Client: The target is a guanylate cyclase domain-containing protein from Phyllobacterium: MMHFENQPSRSGLMNPRIYPINSEKSDATHARLVFAAVLFADIKGFTRFCQSVDPCVAFHTLSTFHQRMAKVVAEYSTTVTTNAGDEVMAAWCGTPSTVSSTALRCGFAMLESIDAWNHEDVSFRPGLNIGVGLHAGPVILGRIPSLRESRMSVFGDTVNTASRLEHMTRIYPTGLIASDELVRVVCKHSPSETGINRLHSAITTTIRDRTGLLSIRIAI

The starting nanobody, numbered sequentially along its chain, is: EVQLVESGGRLVRTGGSLRLSCAASGSTSSINTVGWFRQAPGKEREVVALIGWNIDITWHADFVKGRFTISRDNAKNTVYLQMNSLKPEDTAVYYCAALSGNYTKVYWGQGTQVTVSS

Predicted complex (target, then binder):
């Protein structure tokens, strides 16, 4: 939807009756409502893997995973990228069709990178598998204050839903789940987009801690 | 490389039963998931059921729950679809598919025709 904009937020700090706080360090929040495609990627069964190998092997595996994911993400011009443990989050803010297509391509590229890694280094472990969850919708884009630096982050139900779709790759035996909403946006603009032909039949389901039904597509 | 061969499709009457088989050969150690799909004339291919190759996780589409059951026999590298209480709407070519690698490779069988008569 093209009505989401990258405009400065309308801060309530312009209300003259509000007692100003000394803000010598910087602007705190530049929050605005925008459309985003959100991707989560995570190593399936990483805790069990770590229990089955030398801690140095586990650390090397995690480091290589993040290095490979960072290399993939760098090709797709994300608005926000966050790494935590064995998880990668990426978001693209902008025109719905463009960001949704970009996120989908990135998700499949992540799967391909891990597949390539498994071919390169199979001598001391079974191959790694990742799960990828993709959803698109409105988010709040803004900065979170920190002790040293603030960085852009995305917040909202869209982000939480993408994360839960990634977790559902453990329930549906697949490497990638995308919301039907994201797929419809891609199909409308780019019906020949790479990976669309792998996203079969919409499945209506519930998601933990979210009321209502969600339609998803699993990549086969 | 993985090769899949479906068998068991035939004509059955409404309310009847049928079992489809999908025999896998080749690099089967790399398979993560096997599924049954179907495609009726003029319709998109749709997922019917999925089963994990090395773990006991199954999933069935809502339109076949209670009627179809996916299973596997690892000794024979074969996945089955037991189809009960068949309806004319179940008429389709049924395909077996295997997802291998990190779900990046999909191998399809050539399909087996199931026809359910009134």
């Amino acid at each position: 939807m093209m009505h989401f904009e990258n405009q400065p937020s309308r801060s309530g700090l312009m209300n003259p009756r509000i007692y100003p706080i000394n803000s010598e360090k910087s602007d705190a929040t530049h929050a605005r409502l925008v459309f985003a495609a959100v991707l989560f990627a995570d190593i399936k069964g990483f805790t069990r893997f770590c229990q089955s190998v030398d801690p140095c092997v586990a650390f090397h595996t995690l480091s290589t995973f993040h290095q490979r994911m960072a290399k993939v993400v760098a090709e797709y011009s994300t608005t926000v990228t966050t790494n935590a443990g064995d998880e990668v989050m990426a978001a693209w803010c902008g025109t719905p069709s463009t960001v949704s297509s970009t996120a989908l391509r990135c998700g499949f590229a992540m799967l391909e990178s891990i597949d390539a890694w498994n071919h390169e280094d199979v001598s001391f472990r079974p191959g790694l598998n990742i799960g990828v969850g993709l959803h698109a919708g409105p988010v709040i884009l803004g900065r979170i204050p920190s002790l040293r630096e603030s960085r852009m982050s995305v917040f909202g139900d869209t982000v939480n839903t993408a994360s839960r779709l990634e977790h559902m790759t453990r329930i549906y035996p697949t490497g990638l789940i995308a919301s039907d909403e994201l797929v419809r946006v891609v199909c409308k603009h780019s019906p020949s987009e790479t990976g669309i032909n792998r996203l079969h039949s919409a499945i209506t389901t519930t998601i933990r801690d979210r009321t209502g039904l969600l339609s998803i597509r699993i990549a086969i | 490389e993985v090769q899949l061969v479906e068998s068991g499709g035939r004509l059955v009457r409404t309310g009847g039963s049928l079992r489809l088989s999908c025999a896998a050969s080749g690099s089967t150690s790399s398979i993560n998931t096997v599924g049954w799909f179907r495609q009726a004339p003029g319709k998109e291919r749709e997922v019917v059921a999925l089963i994990g190759w090395n773990i006991d996780i199954t999933w069935h589409a809502d339109f076949v729950k209670g009627r179809f059951t996916i299973s596997r026999d690892n000794a024979k590298n074969t996945v089955y679809l037991q189809m009960n209480s068949l309806k004319p709407e179940d008429t389709a070519v049924y395909y077996c598919a295997a997802l291998s690698g990190n779900y990046t490779k999909v191998y399809w069988g050539q399909g087996t025709q199931v026809t359910v008569s009134s």

Consultant: All structures and binding effects here are model predictions, so experiments might show something different.

Client: The first round changes the binder's Tyr103 to Trp, in CDR3. What happens?

Consultant: It ranks higher and is carried forward. The start has no reliable placement on the target, so there are no old contacts to compare. Trp103 lies against the target's Lys44, Asn129, Thr174 and Gly175, and its backbone hydrogen-bonds to Arg198. The broader ring may help seat the loop.

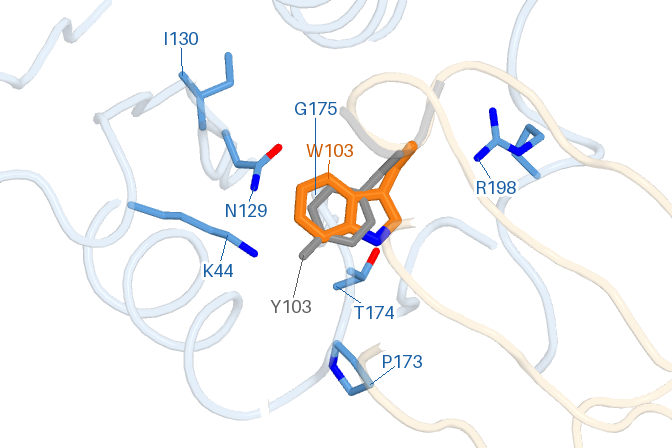
Tyr103 to Trp, with the old side chain gray, the new one orange, and target residues including Lys44, Asn129 and Arg198 blue. Each close-up shows one of several predicted models, with close polar atoms joined by dashes; the text counts only contacts that most of the models share.

Client: What about Gly52 to Ala, in the binder's CDR2?

Consultant: This is predicted to stabilize the complex greatly, and it stays. Glycine only grazes the target's Pro173, whereas alanine rests against it, probably filling a small gap with its methyl group. The binder's Asn102 also trades a hydrogen bond to the target backbone at Leu128 for one at Leu111.

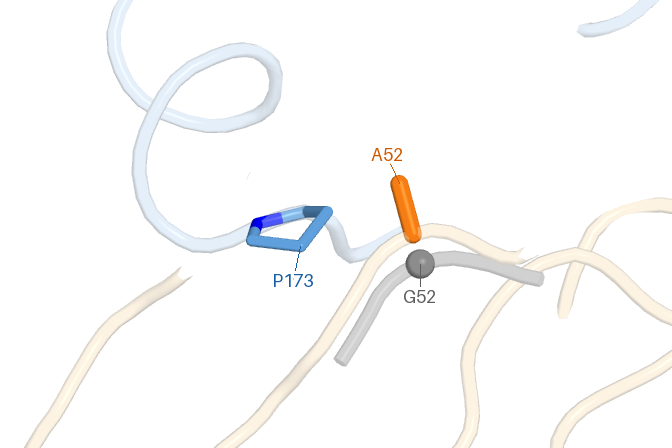
Gly52 to Ala beside the target's Pro173.

Client: And Leu99 to Arg, in CDR3?

Consultant: It ranks far lower, so leucine remains. Leu99 sits against the target's Ile220, while the arginine variant cannot be placed with confidence. A long, charged side chain likely suits that nonpolar contact poorly.

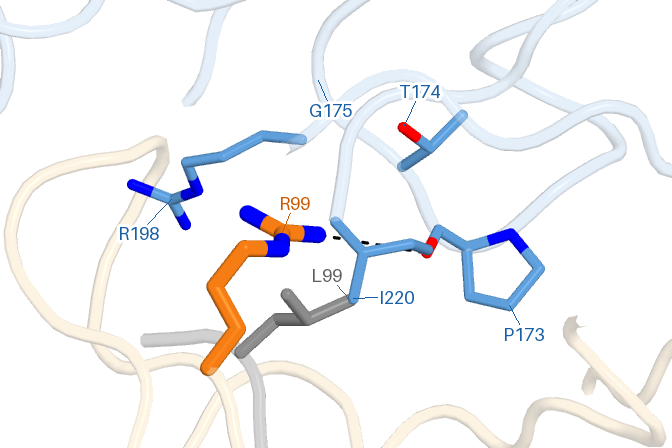
Leu99 to Arg, with target residues including Arg198 and Ile220.

Client: How does Trp59 to Phe fare in CDR2?

Consultant: It is inferior by the score and is dropped. Tryptophan spans the target's Tyr172 and Ile203, but phenylalanine reaches only Tyr172. The larger ring system seems useful for covering both.

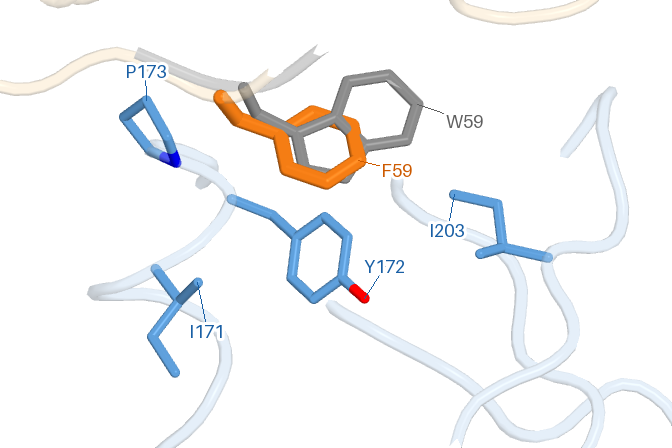
Trp59 to Phe, with target residues including Tyr172 and Ile203.

Client: What follows from Ile55 to Glu, in the same loop?

Consultant: The variant ranks higher and becomes the best design so far. Neither residue makes lasting contact with the target, so the contacts don't explain the gain. Glutamate may simply suit a position facing water better.

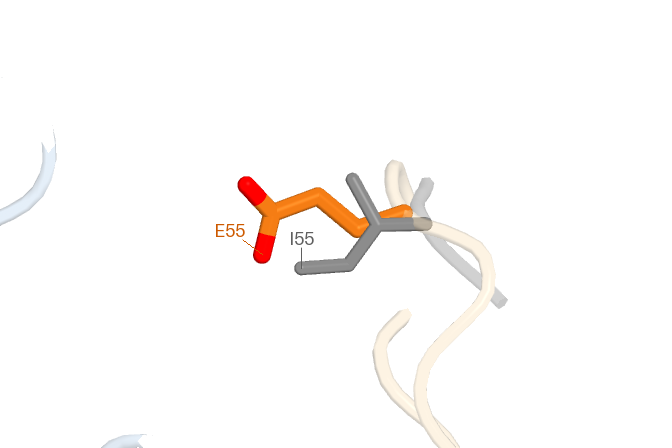
Ile55 to Glu, with no target residue near enough to draw.

Client: Suppose the binder's CDR3 changes Ser100 to Leu?

Consultant: That is predicted to destabilize the complex, and serine stays. Neither side chain steadily engages the target. Nearby, the binder's Trp103 gains a hydrogen bond to the backbone of target Pro173, while its Asn102 stops resting on target Asp115. The cost may be indirect, through a shift of the loop.

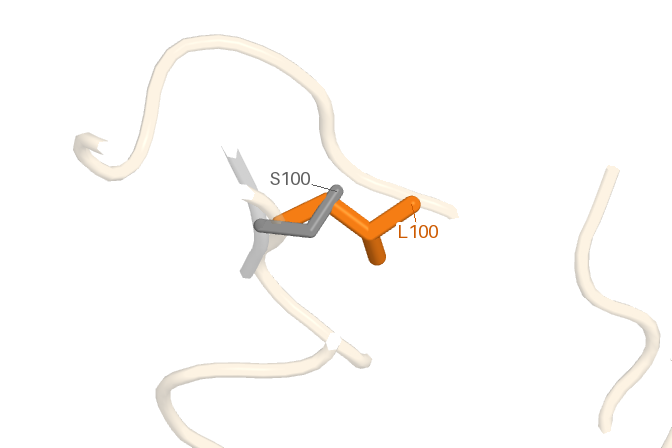
Ser100 to Leu, with no target residue within drawing range.

Client: How does the round with Gly101 to Lys, also in CDR3, turn out?

Consultant: It is far inferior by the score and is discarded. Like glycine, lysine hardly reaches the target's Asp115, despite their opposite charges. The binder's Asn102 gains hydrogen bonds to target Asn118, Asn129 and the Leu128 backbone. However, binder Asn32 loses its bond to Asn129, and binder Ala52 and Ile57 come off target Pro173. The disturbance appears to spread to the other loops.

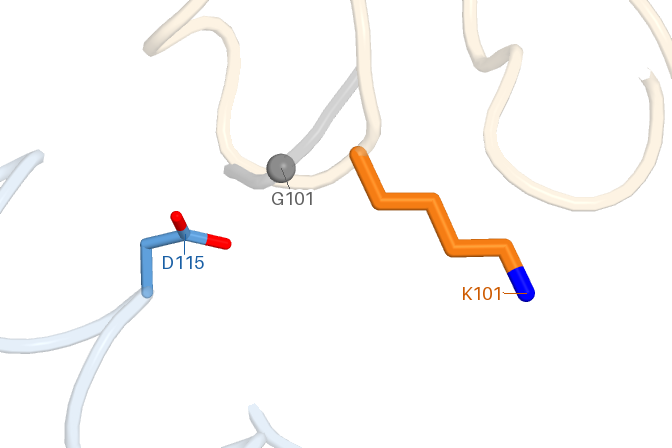
Gly101 to Lys near the target's Asp115.

Client: And Gly101 to His?

Consultant: It ranks lower than the best design so far, which keeps glycine. Histidine does settle against the target's Asp115, but the binder's Lys105 loses its salt bridge to that residue. The new contact probably fails to repay the lost charge pair.

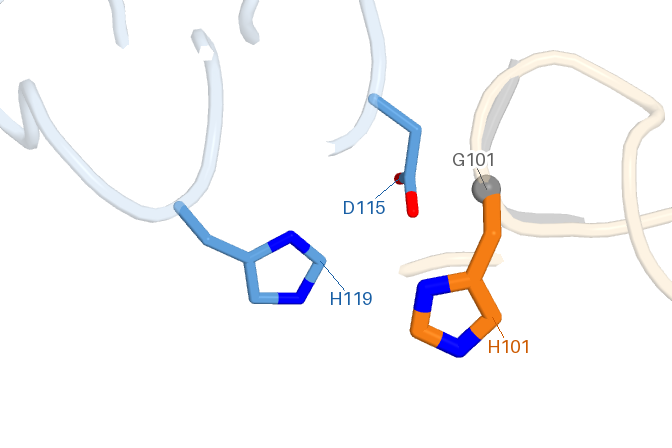
Gly101 to His, with the target's Asp115 and His119.

Client: What does Leu99 to Ile do in the binder?

Consultant: The replacement is predicted to destabilize the complex and is not kept. Both isomers lean on the target's Ile220, so the contacts give no clear reason. Isoleucine branches closer to the backbone, which might fit less comfortably.

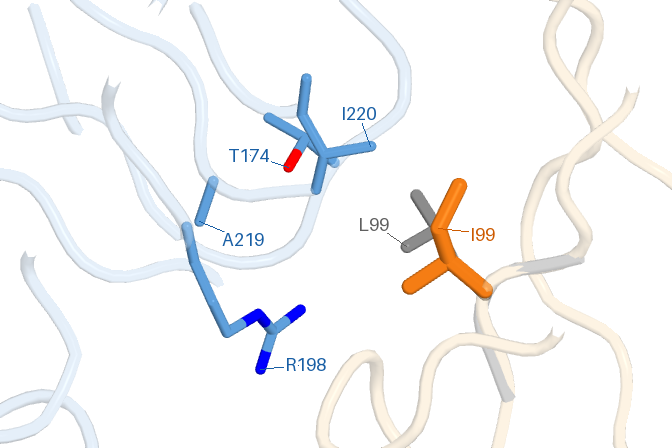
Leu99 to Ile, with target residues including Ala219 and Ile220.

Client: And Leu99 to Met?

Consultant: It ranks about level, so leucine is retained. Methionine preserves the contact with the target's Ile220. Taken with arginine and isoleucine, this suggests a preference for a nonpolar side chain without a branch next to the backbone.

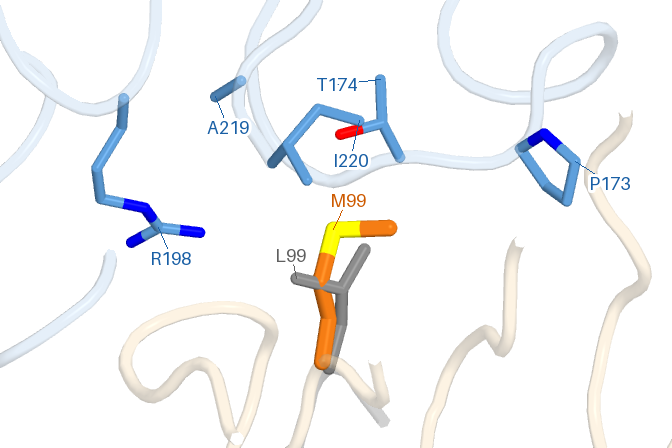
Leu99 to Met, with target residues including Thr174 and Ile220.

Client: What comes of Asn102 to Tyr, in CDR3?

Consultant: A large destabilization of the complex is predicted, and asparagine stays. Asn102 hydrogen-bonds to the target backbone at Leu111 and Ile130 while nestling against Ile114 and Asp115. With tyrosine, no dependable bound arrangement emerges. A bulky ring presumably cannot reproduce the small amide's fit, which offers both a hydrogen-bond donor and an acceptor.

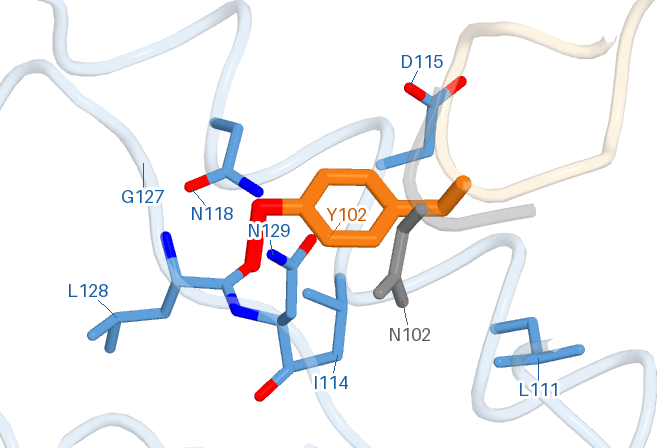
Asn102 to Tyr, with target residues including Leu111, Ile114 and Asp115.

Client: How about Thr104 to Leu, further along that loop?

Consultant: By the score it is inferior, so threonine remains. Both touch the target's Leu111 and Glu112, and leucine adds contact with Asp115 and a backbone hydrogen bond to Arg198. Other contacts appear too, but binder Asn102 moves its bond from target Leu111 to Leu128 and leaves Asp115, while binder Trp108 leaves target Ile220. The extra bulk may cost its neighbours more than it contributes.

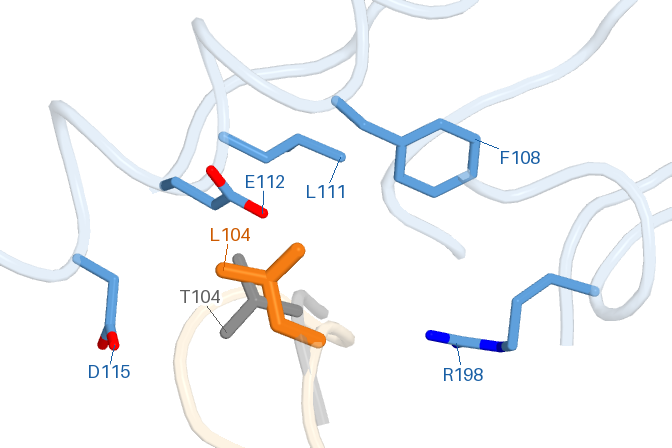
Thr104 to Leu, with target residues including Leu111, Glu112 and Asp115.

Client: The next round pairs Trp103 to Tyr with Val106 to Ala, both in CDR3. What is the result?

Consultant: Together they are superior by the score, and both carry forward. Tyr103 keeps tryptophan's contacts and adds a hydrogen bond to the target's Lys44. Ala106 only brushes target Ile220, where valine sat against it, and the binder's framework Val47 now meets target Ser201. Neither replacement can take the credit alone. Since tryptophan outranks tyrosine in the first round, the preference at 103 may depend on the surrounding sequence.

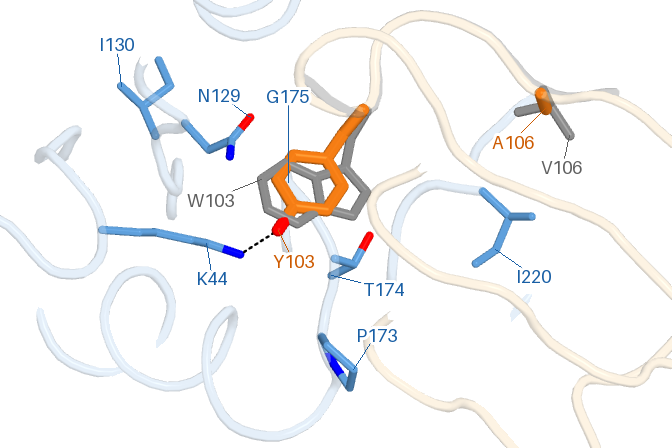
Trp103 to Tyr and Val106 to Ala, with target residues including Lys44, Asn129 and Ile220.

Client: What if the binder now changes Ala52 to Gly?

Consultant: It ranks lower, and alanine is kept. The snug contact with target Pro173 fades, and binder Val47 leaves target Ser201. New hydrogen bonds from binder Glu44 and Arg45 to Ser201, and contact between binder Trp108 and target His200, apparently don't compensate. This agrees with the second round on the value of that methyl group.

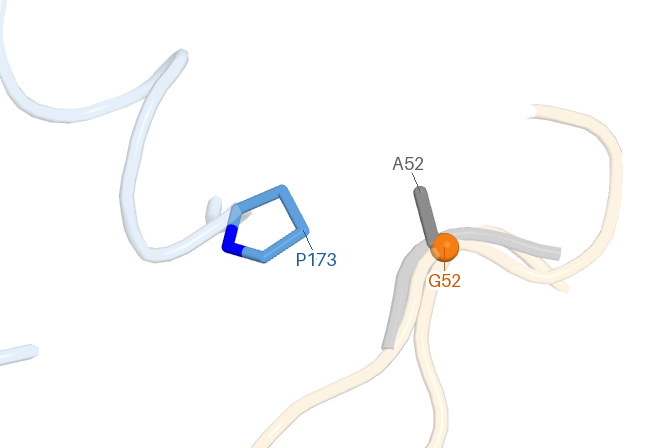
Ala52 to Gly beside the target's Pro173.

Client: And Gly101 to Asn, in CDR3?

Consultant: The ranking is essentially unchanged, so glycine stays. Asparagine skims the target's Asp115, as glycine does, and also His119. Binder Asn102 shifts from target Leu111 and Ile114 toward Asn118, Leu128 and Asn129, and binder Asn32 loses its bond to Asn129. Much of this also happens with lysine, but here the packing on target Pro173 survives, as does the salt bridge lost with histidine. That may be why asparagine is tolerated.

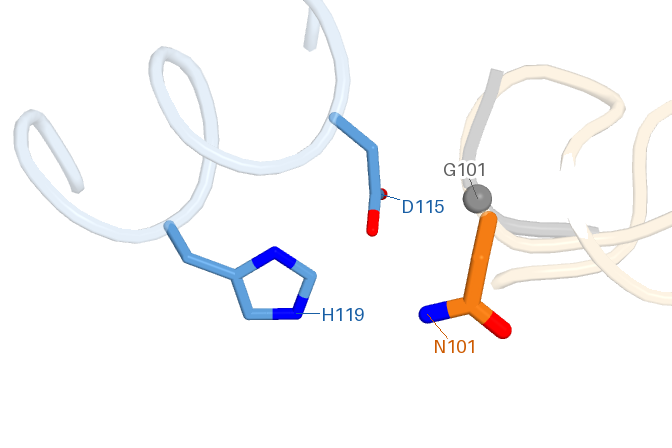
Gly101 to Asn, with the target's Asp115 and His119.

Client: What happens with the binder's Asn102 to Ile?

Consultant: It ranks far lower and is set aside. Isoleucine touches the target's Leu111, Ile114, Asp115, Asn129 and Ile130, and its backbone bonds to Asp115, but its side chain cannot make asparagine's bonds to the target backbone. Despite new hydrogen bonds elsewhere, binder Asn32, Val47 and Tyr103 each lose contact as well. As with tyrosine, hydrophobic bulk seems a poor substitute for the amide.

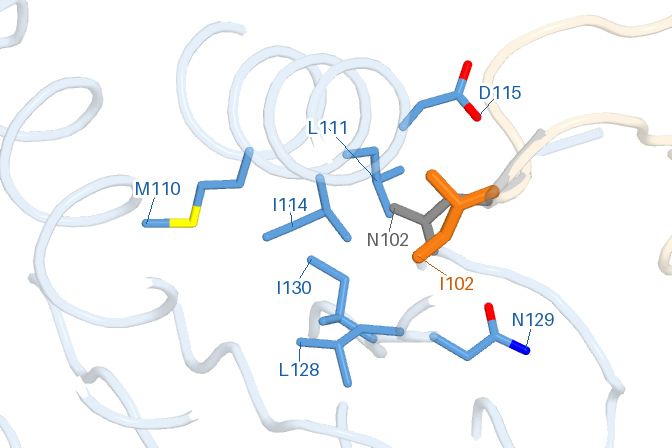
Asn102 to Ile, with target residues including Leu111, Asp115 and Ile130.

Client: Which design is best overall?

Consultant: The one from the paired round, which ranks far higher than the start and has a confidently predicted interface. It carries Gly52 to Ala, Ile55 to Glu and Val106 to Ala, with position 103 back at tyrosine.

Its sequence is: EVQLVESGGRLVRTGGSLRLSCAASGSTSSINTVGWFRQAPGKEREVVALIAWNEDITWHADFVKGRFTISRDNAKNTVYLQMNSLKPEDTAVYYCAALSGNYTKAYWGQGTQVTVSS

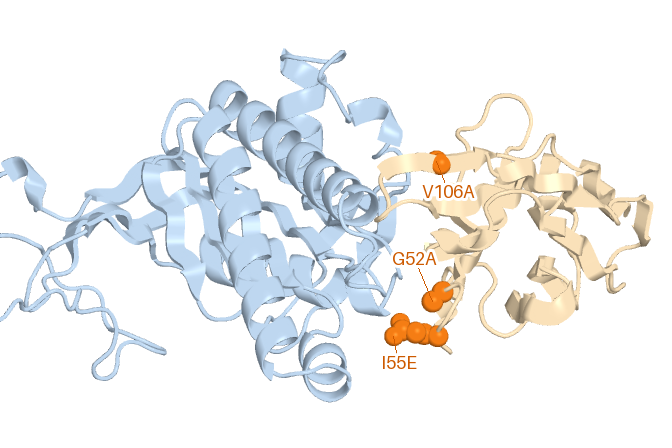
The whole final complex, with the target pale blue, the binder pale orange, and side chains that differ from the start as orange spheres.

Client: So what does this target want from a binder?

Consultant: In CDR3, the predictions favor a small amide at 102, bonding to the target backbone at Leu111 and Ile130. They also favor an aromatic ring at 103 against target Lys44 and Asn129, and a compact threonine at 104 against target Leu111 and Glu112. Binder Lys105 pairs with target Asp115.

Around that loop, they favor close nonpolar packing: alanine at 52 on target Pro173, tryptophan at 59 across target Tyr172 and Ile203, and leucine or methionine at 99 on target Ile220. The binder's Thr33, Leu50 and Ile57 also surround Pro173, while its framework Phe37 and Trp108 help cover Ile220. Away from direct contact, glutamate is preferred to isoleucine at 55.

The predictions argue against arginine or isoleucine at 99, leucine at 100 or 104, lysine or histidine at 101, and tyrosine or isoleucine at 102, as well as shrinking 52 or 59. Added contacts often come at the expense of existing ones, so judge each replacement by what happens across the whole modelled interface.